# Reading an antibody interface with replication initiator protein A

The target is a partial sequence of replication initiator protein A from Bacillota. The site combines a loop bearing tyrosines and charged residues with neighboring helical surfaces.

Target sequence: MNDTYNNSTNHNHSNHTNHQQTEFNNDALKFQVLEELPQQLQDYLNKFEIREIRIIKSVLLKGKKSFNNAHDTYYRLEDVEFEIVSVLKRFKAMLLQKNETIEAMQGYLMQSIKAELEEIHALNMRRQNMKQHNIFNQ

Starting antibody Fv: VH: EVQLVQSGAEVKKPGSSVKVSCKASGYIFTLSYMHWVRQAPGQGLEWIGEINANYGRTKYNQKFKDRATLTVDKSTSTAYMELSSLRSEDTAVYYCARVWPIGFGDALDVWGQGTLVTVSS VL: DIQMTQSPSSVSASVGDRVTITCKASQSISDYLAWYQQKPGKSPKLLIYKASTLASGVPSRFSDSGSGTDFTLTISSLQPEDFATYFCQQFKSTRLTFGGGTKVEIK

Every structure and outcome here reflects how a prediction model sees the interface, not a laboratory measurement. Numbering is sequential along each chain, and each variant is built on the parent, the best design so far.

## Charged contacts and CDR-H3

What happens with heavy-chain E to Q at position 50 and I to M at position 102, plus light-chain K to H at position 50? The variant is predicted to bind more weakly. In the parent, heavy-chain E50 and light-chain K50 form salt bridges with target R76 and D72, while heavy-chain I102 rests against target H121. Losing those charge pairs may be responsible, but the variant cannot be placed reliably.

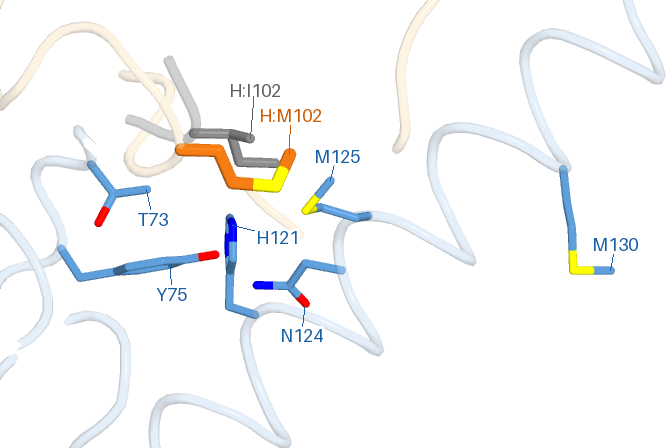
Heavy-chain I to M at position 102 near target Y75, H121 and M125, with the old side chain gray, the new orange and target residues blue. Each close-up shows one of several predicted models, with close polar atoms joined by dashes; the text goes by what most predictions agree on, which may be fewer bonds.

How about heavy-chain P to S at position 101, in CDR-H3? Predicted binding is essentially unchanged, and the parent stays. Proline packs against target Y74 and shares a backbone hydrogen bond with it, whereas serine only grazes target Y75 and D79. The contacts do not explain why that loss is tolerated.

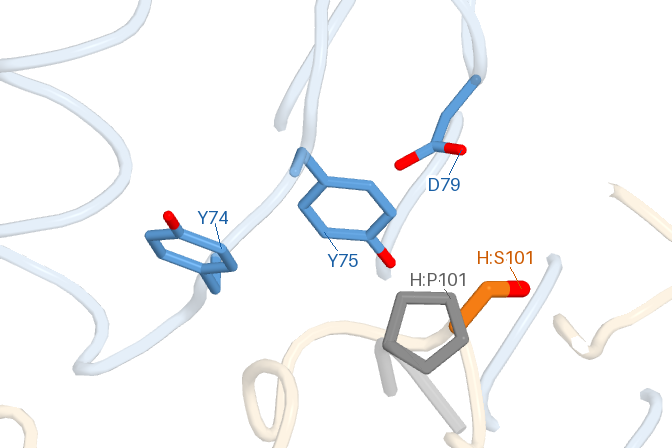
Heavy-chain P to S at position 101, with target Y74, Y75 and D79.

## Around the target loop and flanking helices

What if the heavy chain takes Y to V at position 27, K to V at position 59 and G to L at position 105? The calculation disfavors the set. The parent's Y27 and G105 skim target Q128 and Y74, and its K59 sits near the similarly charged target R76. Without a dependable new pose, the cause stays unclear.

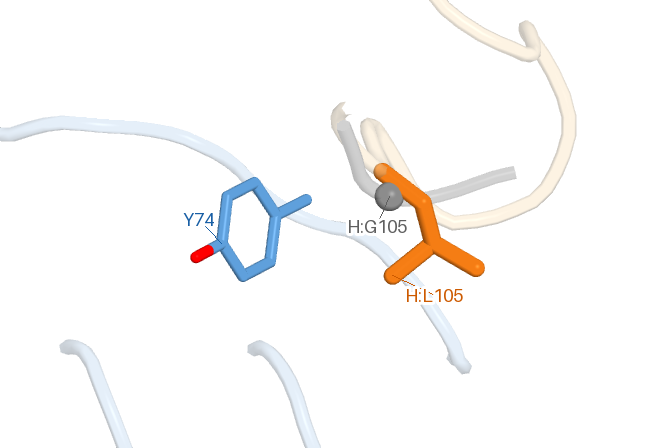
Heavy-chain G to L at position 105, overlaid on the parent's pose near target Y74.

How does heavy-chain G to S at position 105 fare alongside light-chain K to Y at position 92 and T to S at position 94? Together they are expected to hurt. The original glycine and lysine brush target Y74, and the CDR-L3 threonine packs against target R76. Losing threonine's methyl group could loosen that packing, though the new arrangement is uncertain.

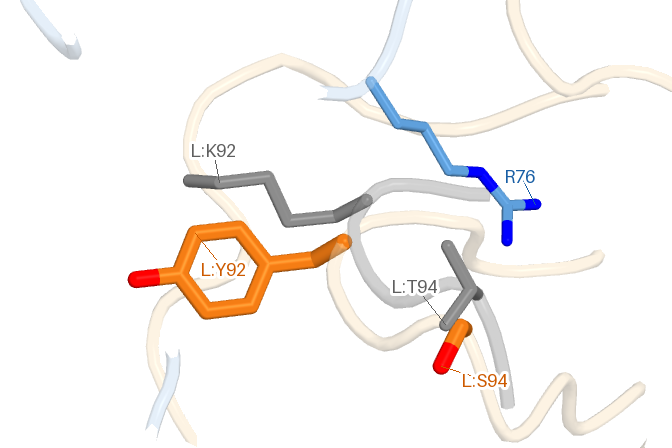
Light-chain T to S at position 94 and K to Y at position 92, with target R76.

What does heavy-chain N to I at position 52 do? It is predicted to impair binding. This CDR-H2 asparagine lies at the fringe of target E78 and D79. No trustworthy pose emerges for isoleucine, but a greasy side chain plausibly suits this acidic patch less than an amide does.

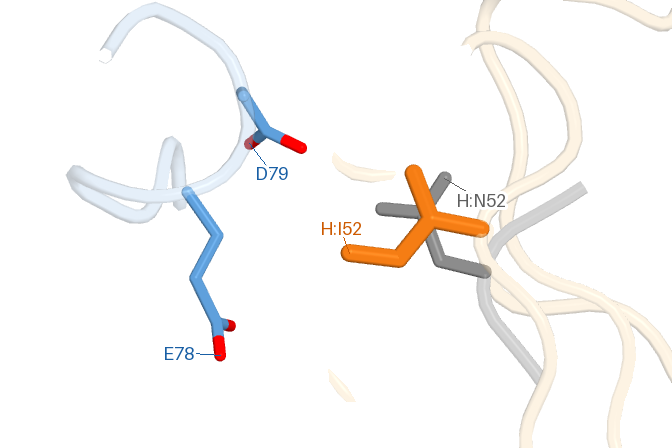
Heavy-chain N to I at position 52, beside target E78 and D79.

And heavy-chain T to Q at position 30, in CDR-H1? The calculation is indifferent, so threonine stays. Its glancing contact with target R127 disappears, as does the packing of heavy-chain D106 against target Y74. Threonine's own contact probably contributes little.

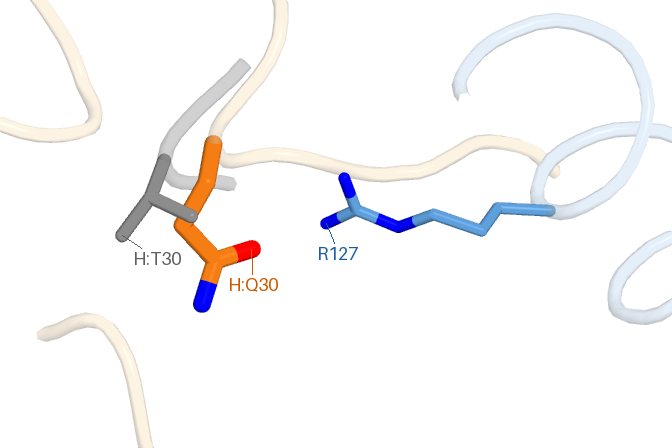
Heavy-chain T to Q at position 30, near target R127.

## Salt bridges to the target loop

What comes of light-chain K to R at position 50, in CDR-L2? Predicted binding holds level, and the change is not kept. Lysine's salt bridge with target D72 gives way to a hydrogen bond with target N69, while heavy-chain R57 gains one to the backbone of target E78. These exchanges may offset each other.

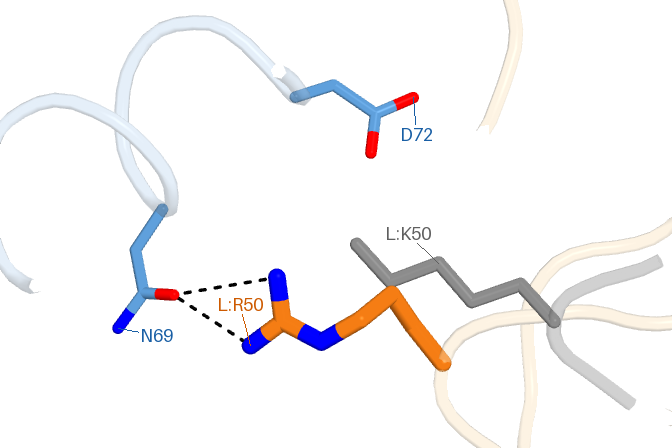
Light-chain K to R at position 50, with target N69 and D72.

What about heavy-chain D to N at position 106, in CDR-H3? It is predicted to improve binding, and this variant becomes the parent. Packing against target Y74 persists, and the salt bridge with target R76 becomes a hydrogen bond. Negative charge seems unnecessary here, perhaps because heavy-chain E50 already pairs with that arginine and a neutral amide costs less to remove from water.

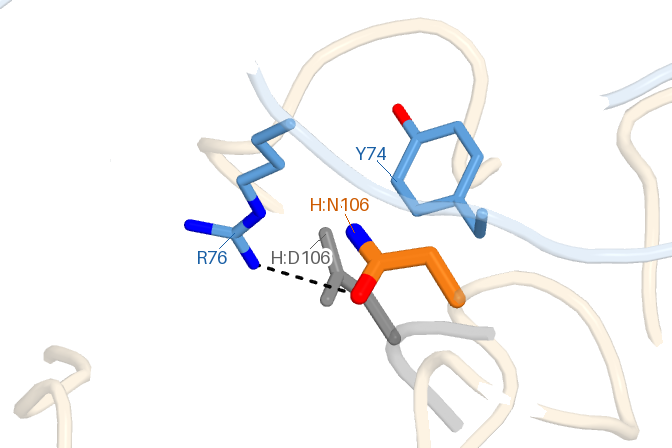
Heavy-chain D to N at position 106, beside target Y74 and R76.

## CDR-H1 and its neighbors

How do heavy-chain T to P at position 30 and L to T at position 31 combine with light-chain Y to S at position 49? The variant is predicted to bind far more weakly. In the parent, heavy-chain T30 grazes target R127, heavy-chain L31 leans on target N124, and light-chain framework residue Y49 hydrogen bonds to target D72. Shorter side chains may not reach, and proline may distort CDR-H1, but no reliable pose confirms either idea.

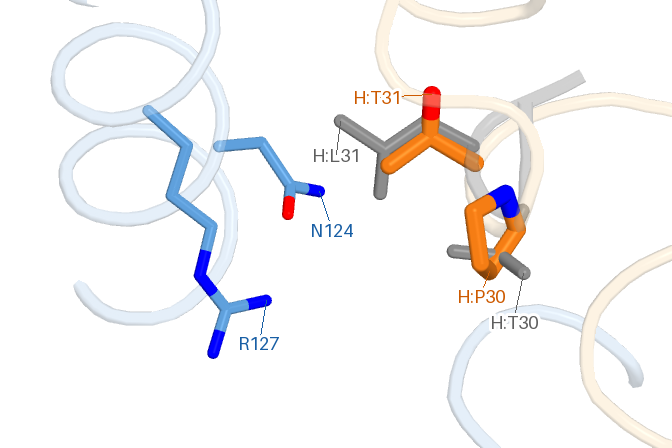
Heavy-chain L to T at position 31 and T to P at position 30, with target N124 and R127.

What follows from heavy-chain Y to R at position 33, W to L at position 100 and N to Q at position 106? The calculation strongly disfavors them. The parent's Y33 engages target R76, E78 and D79, its W100 lies against target Q128, and its N106 meets target Y74 and R76. Removing broad aromatic surfaces could be costly, although the variant's placement is unresolved.

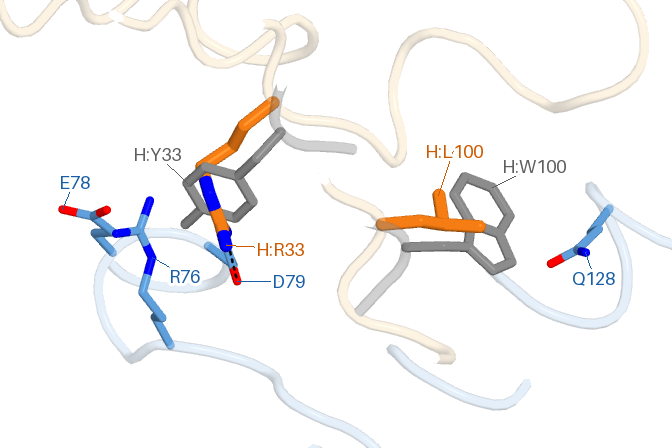
Heavy-chain Y to R at position 33 and W to L at position 100, with target R76, E78, D79 and Q128.

## CDR-H3 and CDR-L3

What happens with heavy-chain P to I at position 101 and N to G at position 106, plus light-chain S to W at position 93? This variant is predicted to bind far more tightly and becomes the parent. Isoleucine keeps the backbone hydrogen bond with target Y74 and adds packing against target Y75. Glycine gives up the bond to target R76 and only brushes target Y74. Neither residue at light-chain position 93 makes steady contact.

Elsewhere, heavy-chain V99 and I102 gain packing against target Y74 and Q128. Target D72 gains a backbone hydrogen bond with heavy-chain F104 but loses its salt bridge with light-chain K50. Removing a rigid proline and adding a glycine may let CDR-H3 settle closer, though no single change can be credited.

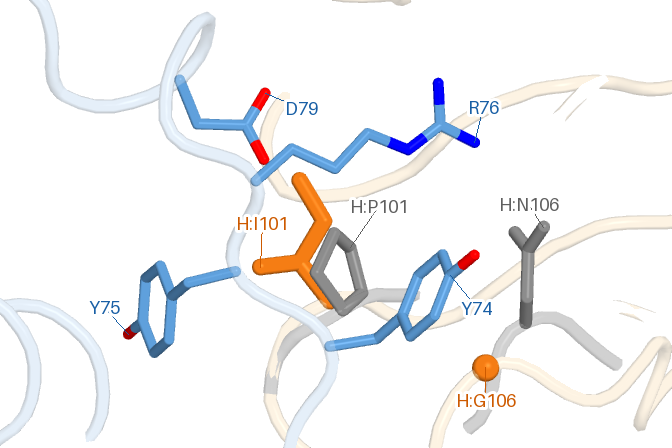
Heavy-chain P to I at position 101 and N to G at position 106, with target Y74, Y75 and R76.

How about heavy-chain L to S at position 31 and G to Y at position 103, with light-chain T to F at position 94? They are expected to hurt. Serine loses leucine's packing against target N124, a possible cause. The new rings add little: like their predecessors, tyrosine merely skims target D72 and T73, and phenylalanine target R76.

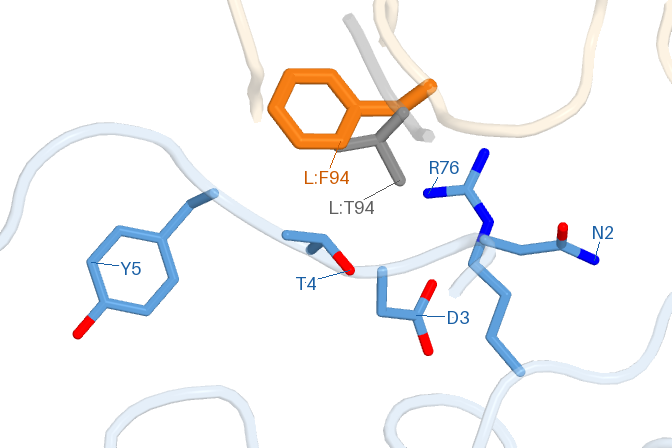
Light-chain T to F at position 94, with target N2 through Y5 and R76.

What does heavy-chain G to L at position 105 do alone? It is expected neither to help nor to hurt, so glycine stays. Leucine trades a backbone hydrogen bond with target D72 for packing against target N68 and D72. Heavy-chain G103 and F104 gain backbone bonds to that aspartate and light-chain Y32 meets target K65, while light-chain K50 loses its bond to target N69. The gains and losses appear to balance.

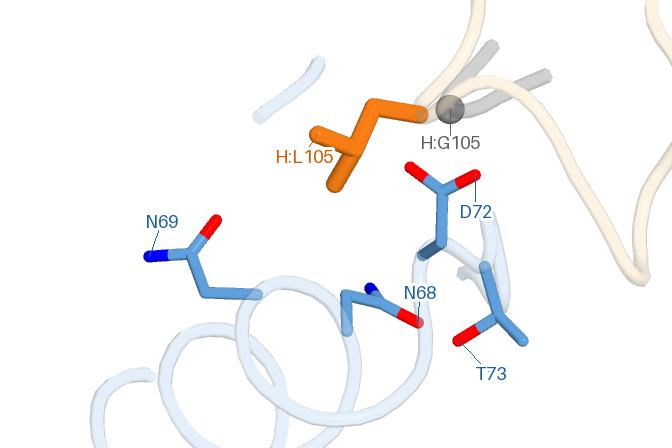
Heavy-chain G to L at position 105, near target N68, N69 and D72.

## Across the helices and the loop

What if the heavy chain takes Y to R at position 33, R to S at position 57 and G to T at position 105? The combination is predicted to impair binding. The new arginine bonds to target D79 and the backbone of target Y74, but loses tyrosine's hydrogen bond to target E78 and brings positive charge near target R76. Serine abandons target E78 and E81, and threonine loses the backbone bond with target D72. New contacts from heavy-chain Y55 to target D79, F82 and E83 apparently cannot compensate.

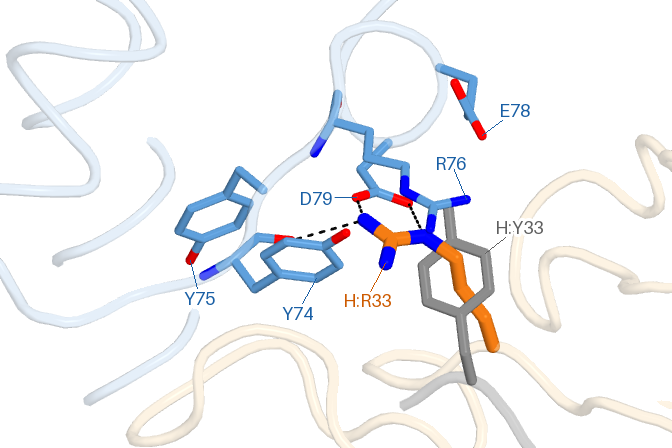
Heavy-chain Y to R at position 33, among target Y74, R76, E78 and D79.

How do heavy-chain I to F at position 28 and V to L at position 99 fare with light-chain F to H at position 91? The calculation shows no clear preference, and the parent stands. Phenylalanine keeps isoleucine's contacts except for packing against target Q128, and leucine still meets target Y74. Histidine retains the backbone bond to that tyrosine but loses the packing, which light-chain Y32 picks up, perhaps in compensation.

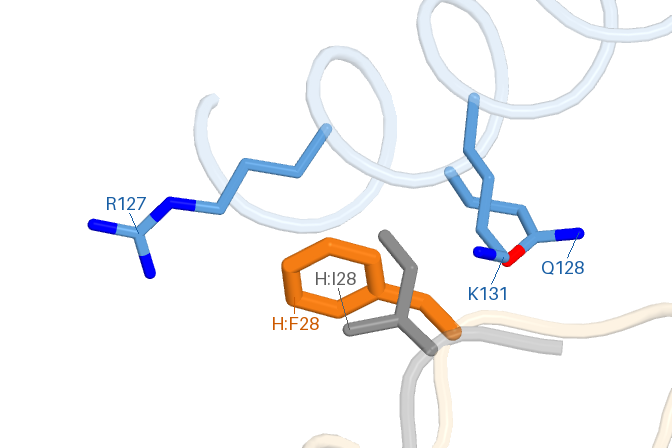
Heavy-chain I to F at position 28, beside target R127, Q128 and K131.

What comes of heavy-chain R to N at position 57, K to N at position 59 and I to N at position 102? Predicted binding is much weaker. The parent's R57 and K59 form salt bridges with target E81 and E78, and its I102 nestles against target H121, M125 and Q128. Asparagine offers neither charge nor comparable hydrophobic surface, a likely explanation, though the new pose is too uncertain to read.

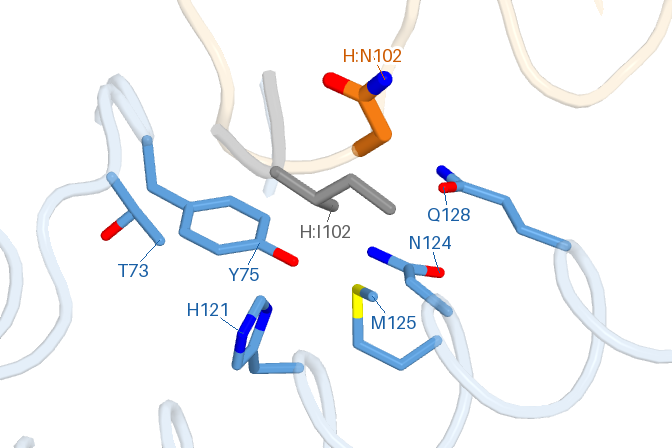
Heavy-chain I to N at position 102, near target H121, M125 and Q128.

What about heavy-chain F to R at position 104 and G to Q at position 106, with light-chain F to H at position 91? The calculation disfavors this variant. Arginine preserves the backbone bond with target D72. Glutamine packs against target Y74, which glycine only brushes, while histidine loses both packing and hydrogen bonding there. Glutamine may crowd the light chain away, but its effect is not isolated.

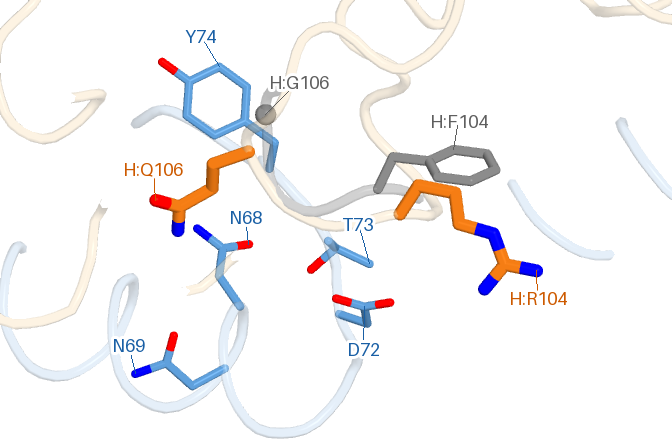
Heavy-chain G to Q at position 106 and F to R at position 104, with target D72, T73 and Y74.

## The whole interface

The best design carries heavy-chain P to I at position 101 and D to G at position 106, plus light-chain S to W at position 93. It is predicted to bind far more tightly than the start, with moderate confidence in the modelled interface.

Its sequence: VH: EVQLVQSGAEVKKPGSSVKVSCKASGYIFTLSYMHWVRQAPGQGLEWIGEINANYGRTKYNQKFKDRATLTVDKSTSTAYMELSSLRSEDTAVYYCARVWIIGFGGALDVWGQGTLVTVSS VL: DIQMTQSPSSVSASVGDRVTITCKASQSISDYLAWYQQKPGKSPKLLIYKASTLASGVPSRFSDSGSGTDFTLTISSLQPEDFATYFCQQFKWTRLTFGGGTKVEIK

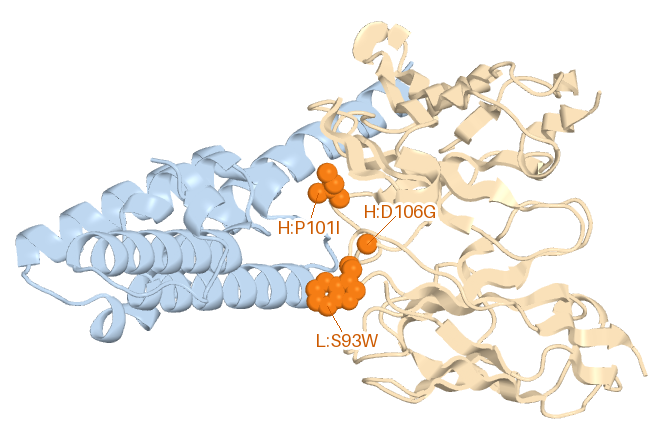
The whole complex, with the target pale blue, the antibody pale orange and side chains that differ from the start as orange spheres.

The predictions favor a CDR-H3 that follows the target loop backbone to backbone, with heavy-chain I101 bonding to target Y74 and heavy-chain F104 and G105 to target D72. Hydrophobic side chains at heavy-chain positions 99 and 101 and light-chain position 91 cover the loop's tyrosines, and light-chain Y49 meets target D72. Heavy-chain position 106 appears best small and neutral.

On the helices, the favored pattern sets hydrophobic heavy-chain I28, L31, W100 and I102 against the target stretch from H121 to K131. Hydrogen-bonding heavy-chain Y33 and N52, with positive R57 and K59, face acidic target E78, D79 and E81, while negative heavy-chain E50 pairs with target R76.

The predictions argue against isoleucine at heavy-chain position 52. They also discourage neutralizing the CDR-H2 charges, placing arginine at heavy-chain position 33, or putting small polar residues at heavy-chain positions 31 and 102, although those cautions rest on changes made in combination.